# A nanobody against a FlgD Ig-like domain

A methionine sits on one strand of the target, the FlgD Ig-like domain-containing protein from Candidatus Uhrbacteria bacterium, where the starting nanobody lays its CDR3 loop against it. Nearby strands and proline-bearing loops meet CDR1 and CDR2.

Target sequence: MAQLNFFHICGDAFLTEGSRALNVIGIFDQVHAQKFPALIPSFATVAHVTAMEGVHKLKLIIKHEGNSVAEIASEFTGSNHQWISHYAGMSFPVAGEYLFEIRVDDELIGTKRLEIKQV

Starting nanobody: QVQLQESGGGLVQAGGSLRLSCTYSGQSFNFYIFGWFRQAPGKERETVATIYGYIDYPQYADAVKGRFTISRDNAKDTVYLEMNSLKPEDTAVYYCASRRVLGSSDYFDNWGQGTQVTVSS

Predicted starting complex, target first:
Amino acid sequence: MAQLNFFHICGDAFLTEGSRALNVIGIFDQVHAQKFPALIPSFATVAHVTAMEGVHKLKLIIKHEGNSVAEIASEFTGSNHQWISHYAGMSFPVAGEYLFEIRVDDELIGTKRLEIKQV
Amino acid sequence: QVQLQESGGGLVQAGGSLRLSCTYSGQSFNFYIFGWFRQAPGKERETVATIYGYIDYPQYADAVKGRFTISRDNAKDTVYLEMNSLKPEDTAVYYCASRRVLGSSDYFDNWGQGTQVTVSS
């Protein structure tokens, strides 16, 4: 069974050249917006996954009110993977909870909640 | 891959009505924001209306509020623009476009070929 060691929504993430050390900058779990639709113009996700040795499918699925509204797919081979993804933006139509799901081989292994608040 | 085809353009008298259709093929409708845009000769392309594929949250340009309605029919993979009380200044080529709710850019990057709307006085 795959395991999720950590999962963050953040401003940026990257590996240090040479050492491959992971850097995670500006972790957040809420956004305040005055007007909708609200845009996060740039952000990243980072997830550390461990699994049995093999070829694995990865998915990040974003849900709002039970609807899948985004899906990012990837694949890795091995037993250890740090998945960094960068996004130009996401448009949120209304305030509320948006759920980020990580799935490995179609199995849900973790979630992260993002709260969009109207101010 | 998302493909968009517009239809329903034509010639109409001022005060008349016209409905544009945009047929979509590709991944789940839920993943996209759809929009209608227009471009008159010698002018920049401008946003007319947008709608999310998964939630009814339409947005309109001020110039068309109260006259135009954007809608969608997910069963038919179609986005509509119902245009009422048409004016000569609504004359333009109308384009259907899409962008992802979550993507590598925040602009509309997939476009139909356009359909001409001409409003005569």
């Amino acid at each position: 069974m795959a395991q999720l060691n950590f999962f963050h929504i953040c401003g940026d993430a990257f590996l240090t050249e040479g050492s491959r050390a992971l850097n995670v900058i500006g972790i957040f779990d809420q956004v305040h917006a005055q007007k909708f639709p609200a845009l996060i113009p740039s952000f990243a996700t980072v997830a550390h996954v461990t699994a049995m040795e093999g070829v694995h499918k990865l998915k990040l699925i974003i849900k709002h009110e039970g609807n899948s509204v985004a899906e990012i797919a990837s694949e890795f081979t091995g037993s250890n993977h740090q998945w960094i993804s960068h996004y130009a933006g996401m448009s949120f139509p209304v305030a509320g909870e948006y759920l980020f799901e990580i799935r490995v081989d179609d199995e849900l292994i973790g979630t992260k909640r993002l709260e969009i608040k109207q101010v | 891959q998302v493909q968009l085809q517009e239809s329903g353009g034509g010639l109409v008298q001022a005060g008349g009505s016209l409905r544009l259709s945009c047929t979509y093929s590709g991944q789940s409708f839920n993943f996209y924001i759809f929009g209608w845009f227009r471009q008159a000769p010698g002018k920049e392309r401008e946003t007319v209306a947008t709608i999310y594929g998964y939630i009814d949250y339409p947005q309109y340009a001020d110039a068309v509020k109260g006259r135009f309605t954007i809608s969608r029919d997910n069963a038919k993979d179609t986005v509509y623009l119902e245009m009422n009380s048409l004016k000569p200044e609504d004359t333009a080529v109308y384009y259907c476009a899409s962008r992802r709710v979550l993507g590598s850019s925040d602009y509309f990057d997939n476009w139909g070929q356009g359909t001409q709307v001409t409003v005569s006085s």

Every structure here is computed, and every outcome is inferred from those models rather than measured. Numbering runs sequentially along each chain, not by an antibody scheme. Each mutant makes one or more swaps in the working design, the best nanobody so far.

## CDR3 and the hydrophobic strand patch

What does Leu102→Ile do to the starting nanobody?

Prediction: The mutant scores about level with it, so leucine stays. Binder Leu102 nestles among target Phe43, Ile62, Ala70, Ile72, Tyr87 and Met90, whereas isoleucine reaches only Ile62, Ala70 and Met90. That smaller footprint appears to be enough for an aliphatic side chain here.

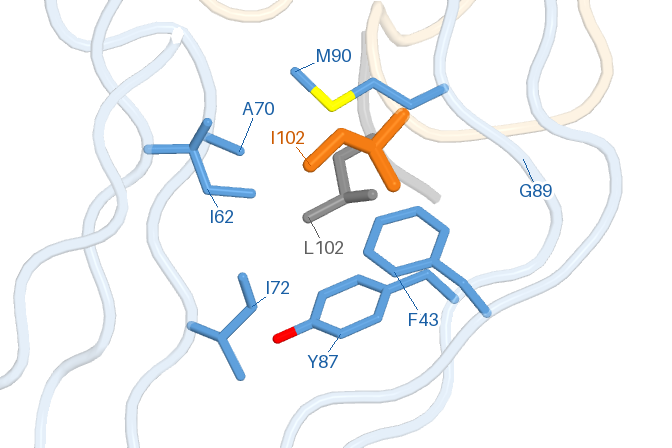
Leu102→Ile, with the old side chain gray, the new one orange, and target residues including Ile62, Ala70 and Met90 blue. Dashes in these pictures mark polar contacts in a single prediction; the text follows the consensus of the predictions, so the two can differ.

How does Val101→Tyr + Leu102→Tyr fare?

Prediction: It scores far below the working design. Binder Val101 lies against target Met90 and pairs backbones with Ser91, while binder Leu102 occupies the hydrophobic patch. The mutant cannot be placed reliably. Bulky rings may crowd this spot, though neither swap is tested alone.

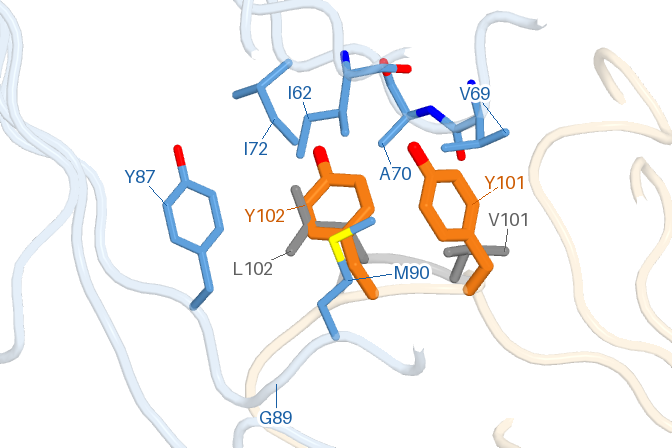
Val101→Tyr + Leu102→Tyr, laid onto the earlier pose near target Ile62, Tyr87 and Met90.

## CDR2 at the strand ends and loops

What follows from Tyr52→His + Tyr54→Ser + Tyr57→Lys?

Prediction: This is expected to reduce affinity sharply. The tyrosines hydrogen-bond to target Ser91, His64 and the Phe36 backbone, respectively, and without them no convincing complex emerges. Lost aromatic packing is a plausible cause, but the blame cannot be divided.

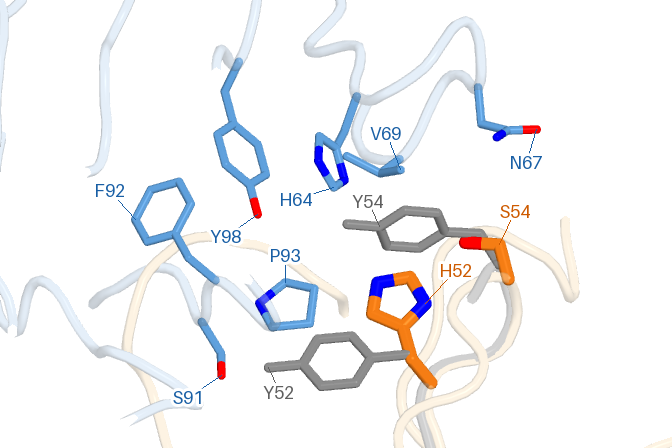
Tyr52→His + Tyr54→Ser, overlaid on the earlier pose beside target His64, Ser91 and Pro93.

And Tyr52→Asn by itself?

Prediction: The swap is expected to hurt badly. Binder Tyr52 rests on target Ser91 and Pro93, hydrogen-bonding to the serine's side chain and backbone. Asparagine leaves the binding position uncertain. It can form hydrogen bonds too, but probably lacks the reach and packing surface.

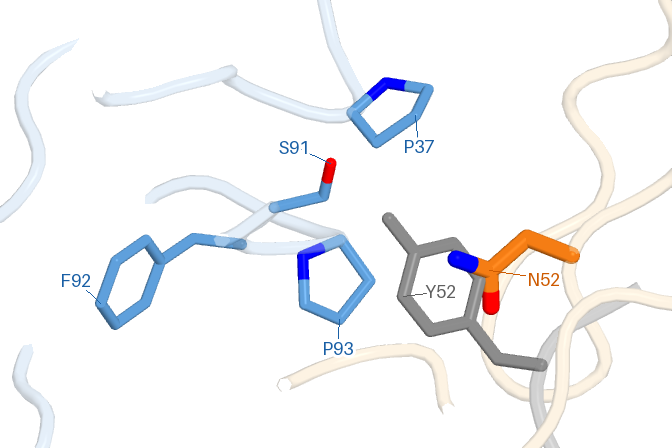
Tyr52→Asn beside target Pro37, Ser91, Phe92 and Pro93.

What is the effect of Tyr54→Thr?

Prediction: Modelled affinity falls steeply. Binder Tyr54 hydrogen-bonds to target His64 and lies against His64, Asn67 and Val69. Threonine yields no dependable pose, perhaps because its hydroxyl sits too near the backbone to substitute.

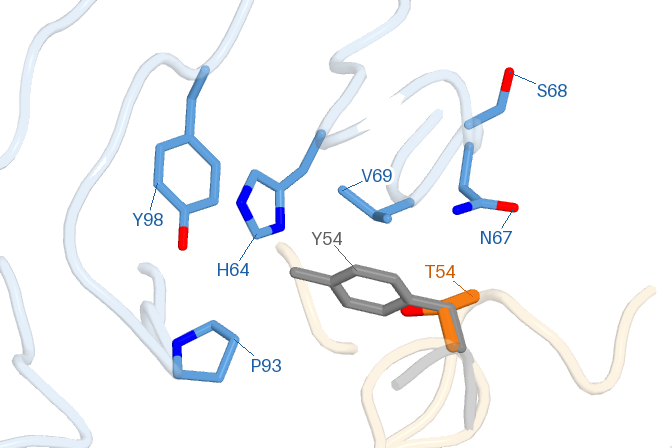
Tyr54→Thr, set on the earlier pose near target His64, Asn67 and Val69.

How does Tyr57→Arg compare?

Prediction: It is expected to help, and it joins the working design. Tyrosine touches target Phe36, Pro37, Pro93 and Val94 and hydrogen-bonds to the Phe36 backbone. Arginine keeps only Pro93 and Val94, while binder Tyr54 gains contact with target Pro93. CDR2 may settle more comfortably, but the contacts do not clearly explain the gain.

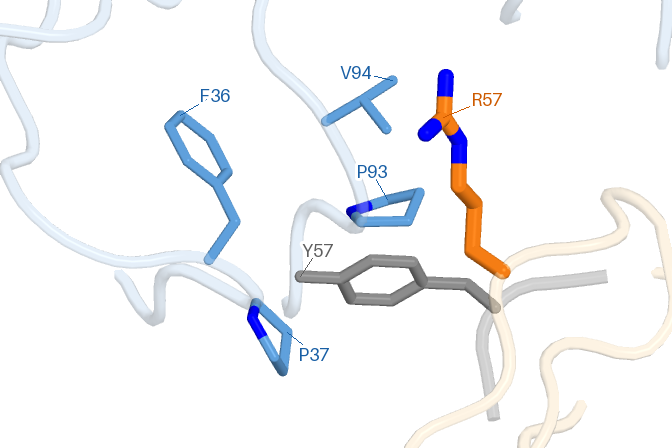
Tyr57→Arg with target Phe36, Pro37, Pro93 and Val94.

What happens with Tyr54→Met?

Prediction: The mutant scores far below the working design. The tyrosine now spans target His64, Asn67, Val69 and Pro93, whereas methionine gives no trustworthy arrangement. A flexible hydrophobic chain apparently cannot replace a ring tipped with a hydroxyl.

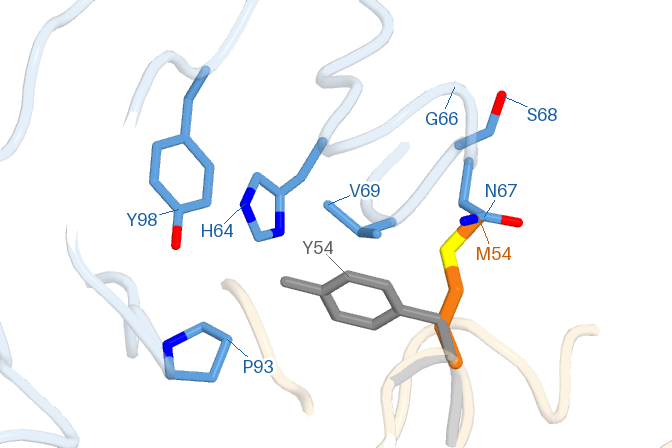
Tyr54→Met, laid onto the earlier pose by target His64, Asn67, Val69 and Pro93.

Where does Tyr52→Phe + Ile55→Ser + Arg99→Gly land?

Prediction: A large loss of affinity is expected, with no settled pose. Phenylalanine lacks the hydroxyl for bonding to target Ser91, and serine offers target Pro93 less hydrophobic surface than isoleucine. Binder Arg99 only grazes target Leu39 and Ser91, but glycine could loosen CDR3. Any of these may contribute.

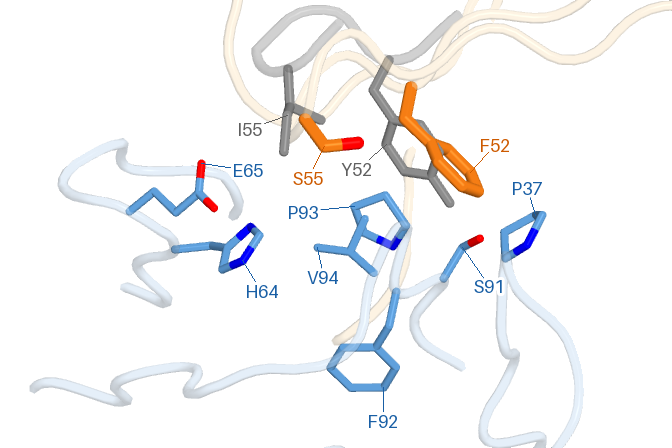
Tyr52→Phe + Ile55→Ser on the earlier pose, with target Pro37, Ser91 and Pro93.

What about Tyr52→Val + Gly103→Phe?

Prediction: The pair is expected to hurt greatly, and the docking becomes uncertain. Valine cannot supply tyrosine's side-chain hydrogen bond to target Ser91. Binder Gly103 bonds backbone to backbone with target Gly89, a close approach that phenylalanine might obstruct. The two effects cannot be separated.

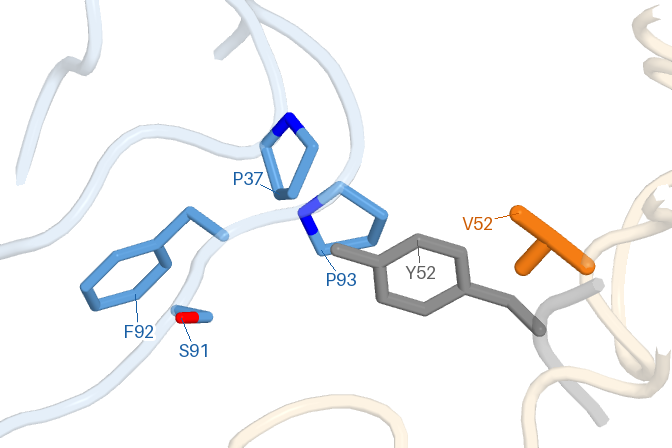
Tyr52→Val near target Pro37, Ser91, Phe92 and Pro93.

How does the design respond to Ile55→Tyr?

Prediction: It scores far below the working design. Binder Ile55 leans on target Pro93, and tyrosine leaves no reliable interface to inspect. The space beside the proline may be too tight for the larger ring.

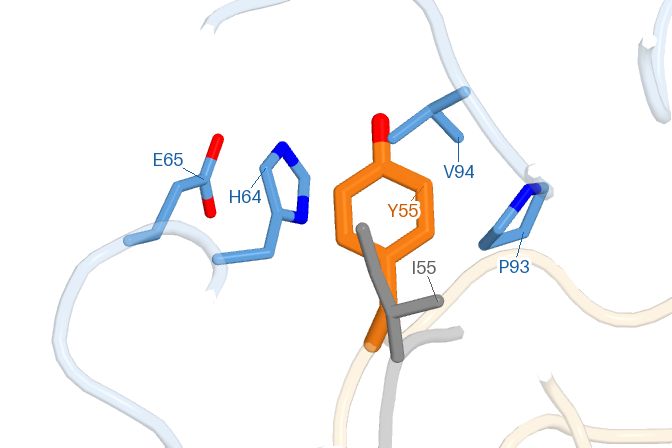
Ile55→Tyr among target His64, Glu65, Pro93 and Val94.

## The CDR3 flank and neighbouring loops

What comes of Val101→Ile + Asp106→Ala + Tyr107→Asp?

Prediction: This is expected to enhance affinity greatly, and all three swaps are carried forward. Binder Ile101 retains valine's contact with target Met90 and backbone bond to Ser91. Binder position 106 gives up target Leu39, and 107 has no lasting contact before or after. Better filling or a changed loop shape is possible, but the contacts neither explain the gain nor single out a swap.

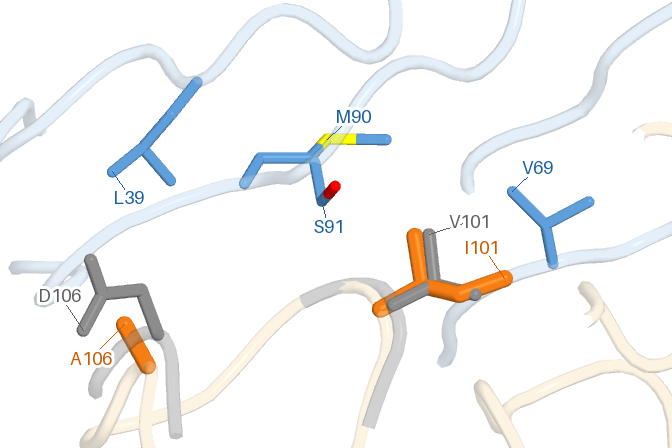
Val101→Ile + Asp106→Ala with target Leu39, Val69, Met90 and Ser91.

How does Tyr54→His + Arg99→Ala + Ser104→Gly perform?

Prediction: It scores far below the working design and finds no clear seat. Beforehand, binder Arg99 and Ser104 merely brush target Ser91 and Ala88, while binder Tyr54 bonds to target His64. Losing that tyrosine is a likely contributor, given the single swaps there, though the CDR3 changes may matter too.

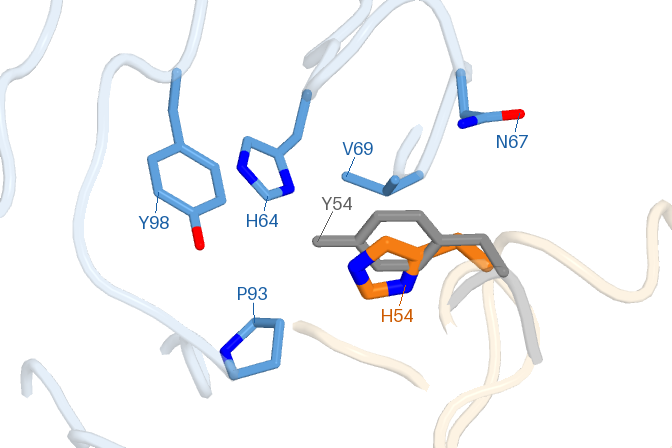
Tyr54→His, overlaid on the earlier pose near target His64, Asn67 and Pro93.

What does Tyr32→Gln + Ser104→Asp do?

Prediction: The mutant scores above the working design and replaces it. Binder position 32 has no persistent target contact in either form, and 104 still just skims target Ala88. These contacts leave the gain unexplained, so an indirect effect on loop shape or charge is only a guess.

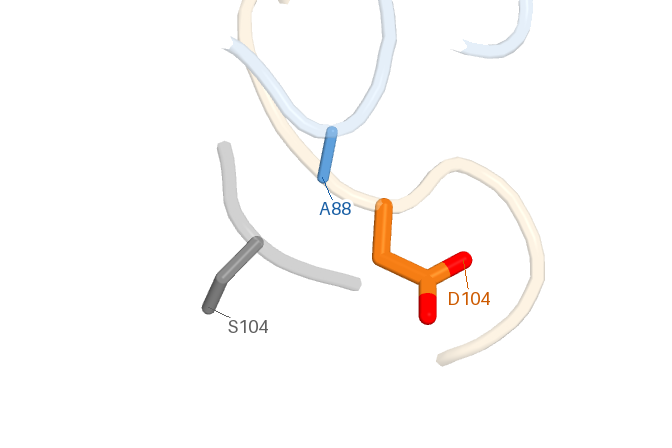
Ser104→Asp beside target Ala88, with the old binder laid onto the new pose.

## CDR1 and contacts across the site

What is the result of Phe31→Ile + Arg99→Gly + Ile101→Gly?

Prediction: Affinity is expected to drop sharply. In the working design, binder Phe31 covers target Ser68 through Glu71, binder Arg99 now hydrogen-bonds to target Ser91, and binder Ile101 meets target Met90. The mutant has no credible placement, perhaps because it sheds packing while the glycines slacken CDR3.

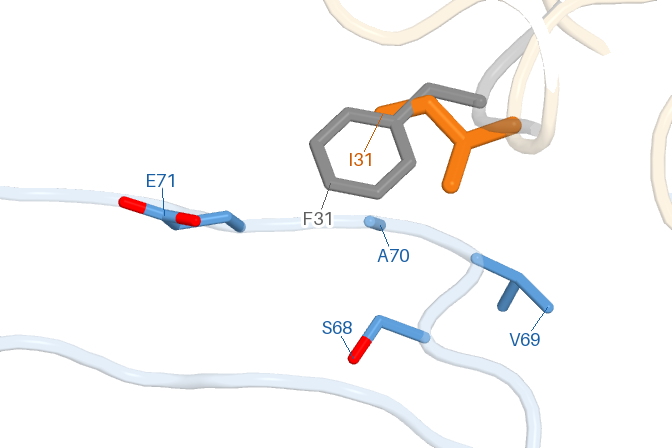
Phe31→Ile on the earlier pose, along target Ser68, Val69, Ala70 and Glu71.

How does Phe31→Trp + Gln59→Tyr + Asp104→Leu turn out?

Prediction: It is expected to hurt greatly. Binder Trp31 loses target Ser68, and binder Leu104 remains at the fringe of target Ala88. Binder Tyr59 keeps target Pro37, adding Phe36 and a hydrogen bond to the Pro93 backbone, but binder Arg99 loses its bond to target Ser91. The new contacts apparently do not offset the other changes.

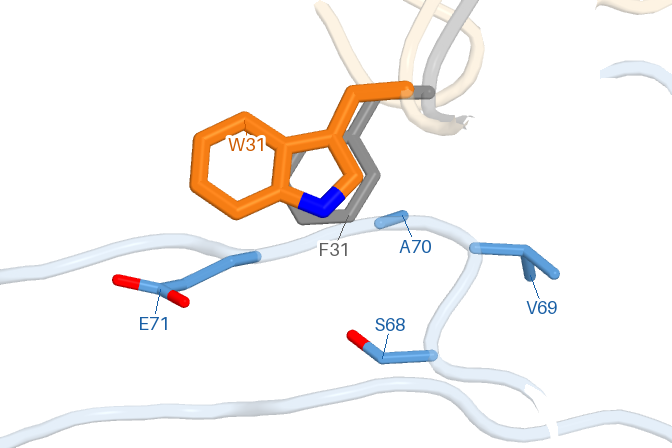
Phe31→Trp beside target Ser68, Val69, Ala70 and Glu71.

What should be expected of Leu102→Arg + Asp104→Leu?

Prediction: The pair scores far below the working design, with no well-defined complex. Arginine brings charge to where leucine meets target Phe43, Ile62, Ile72 and Met90, and burying it there is probably costly. Replacing the aspartate near target Ala88 may add to the loss.

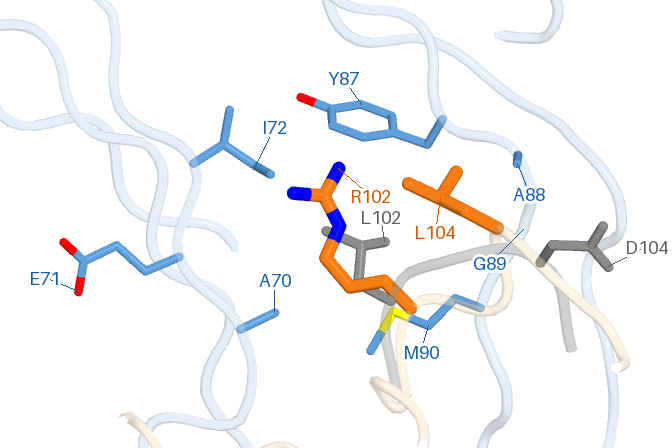
Leu102→Arg + Asp104→Leu, laid onto the earlier pose by target Ile72, Tyr87, Ala88 and Met90.

And Gln59→Ile + Asp104→Met?

Prediction: This is expected to reduce affinity greatly. Both positions keep their contacts, 59 with target Pro37 and 104 faintly with target Ala88. Elsewhere, binder Tyr52 gains a hydrogen bond to target Ser91 as binder Arg99 loses its own, and binder Leu102 parts from target Ile62. A shift in CDR3 may be responsible.

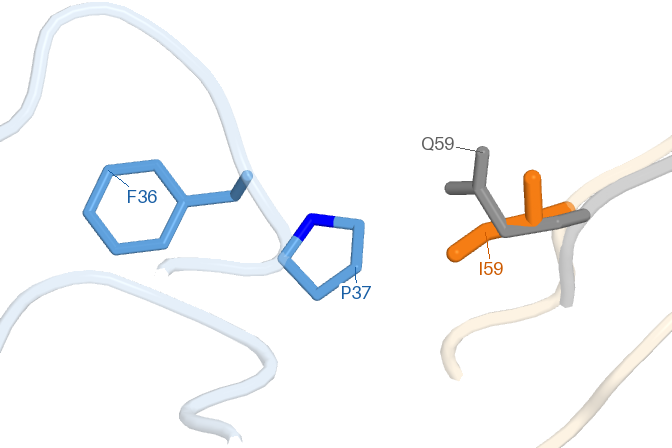
Gln59→Ile with target Phe36 and Pro37.

How does Phe31→Leu + Ile33→Ser fare?

Prediction: It scores far below the working design, and its pose is unresolved. Leucine may cover target Ser68 through Glu71 less well than a flat ring. Binder Ile33 hardly reaches target Ser91 but could support the loops, so either swap might matter.

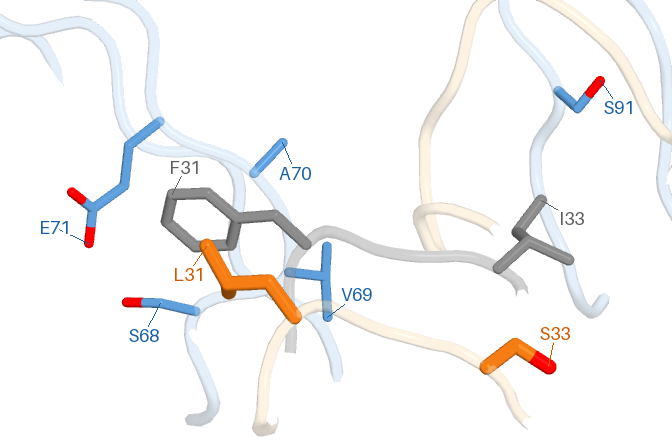
Phe31→Leu + Ile33→Ser near target Ser68 through Glu71 and Ser91.

## The whole interface

The best design overall carries Tyr32→Gln + Tyr57→Arg + Val101→Ile + Ser104→Asp + Asp106→Ala + Tyr107→Asp. It scores far above the start, with a confidently predicted interface.

Final nanobody: QVQLQESGGGLVQAGGSLRLSCTYSGQSFNFQIFGWFRQAPGKERETVATIYGYIDRPQYADAVKGRFTISRDNAKDTVYLEMNSLKPEDTAVYYCASRRILGDSADFDNWGQGTQVTVSS

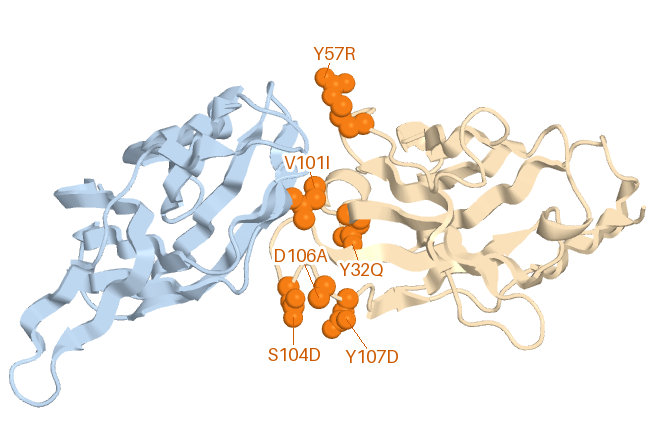
The final complex, target pale blue and binder pale orange, with side chains that differ from the start as orange spheres.

In CDR3, the predictions favor aliphatic side chains around target Met90: isoleucine at binder position 101 and leucine at 102, where isoleucine is also tolerated. They keep the backbone bonds from binder Ile101 and Gly103 to target Ser91 and Gly89, along with the hydrogen bond from binder Arg99 to target Ser91.

In CDR2, they favor tyrosines at 52 and 54 for hydrogen bonding and packing at target Ser91 and His64, with binder Ile55 and Arg57 beside target Pro93. Single swaps support those choices. The case for binder Phe31 along the target strand, like that for binder Gln59, Arg99, Ile101, Gly103 and Asp104, rests on combined swaps only.

The predictions most directly disfavor replacing binder Tyr52 or Tyr54 with non-aromatic residues, or putting tyrosine at 55. With less certainty about each swap, they also warn against bulky rings at binder positions 101 to 103, charge at 102, new glycines in CDR3 and hydrophobic side chains at 104.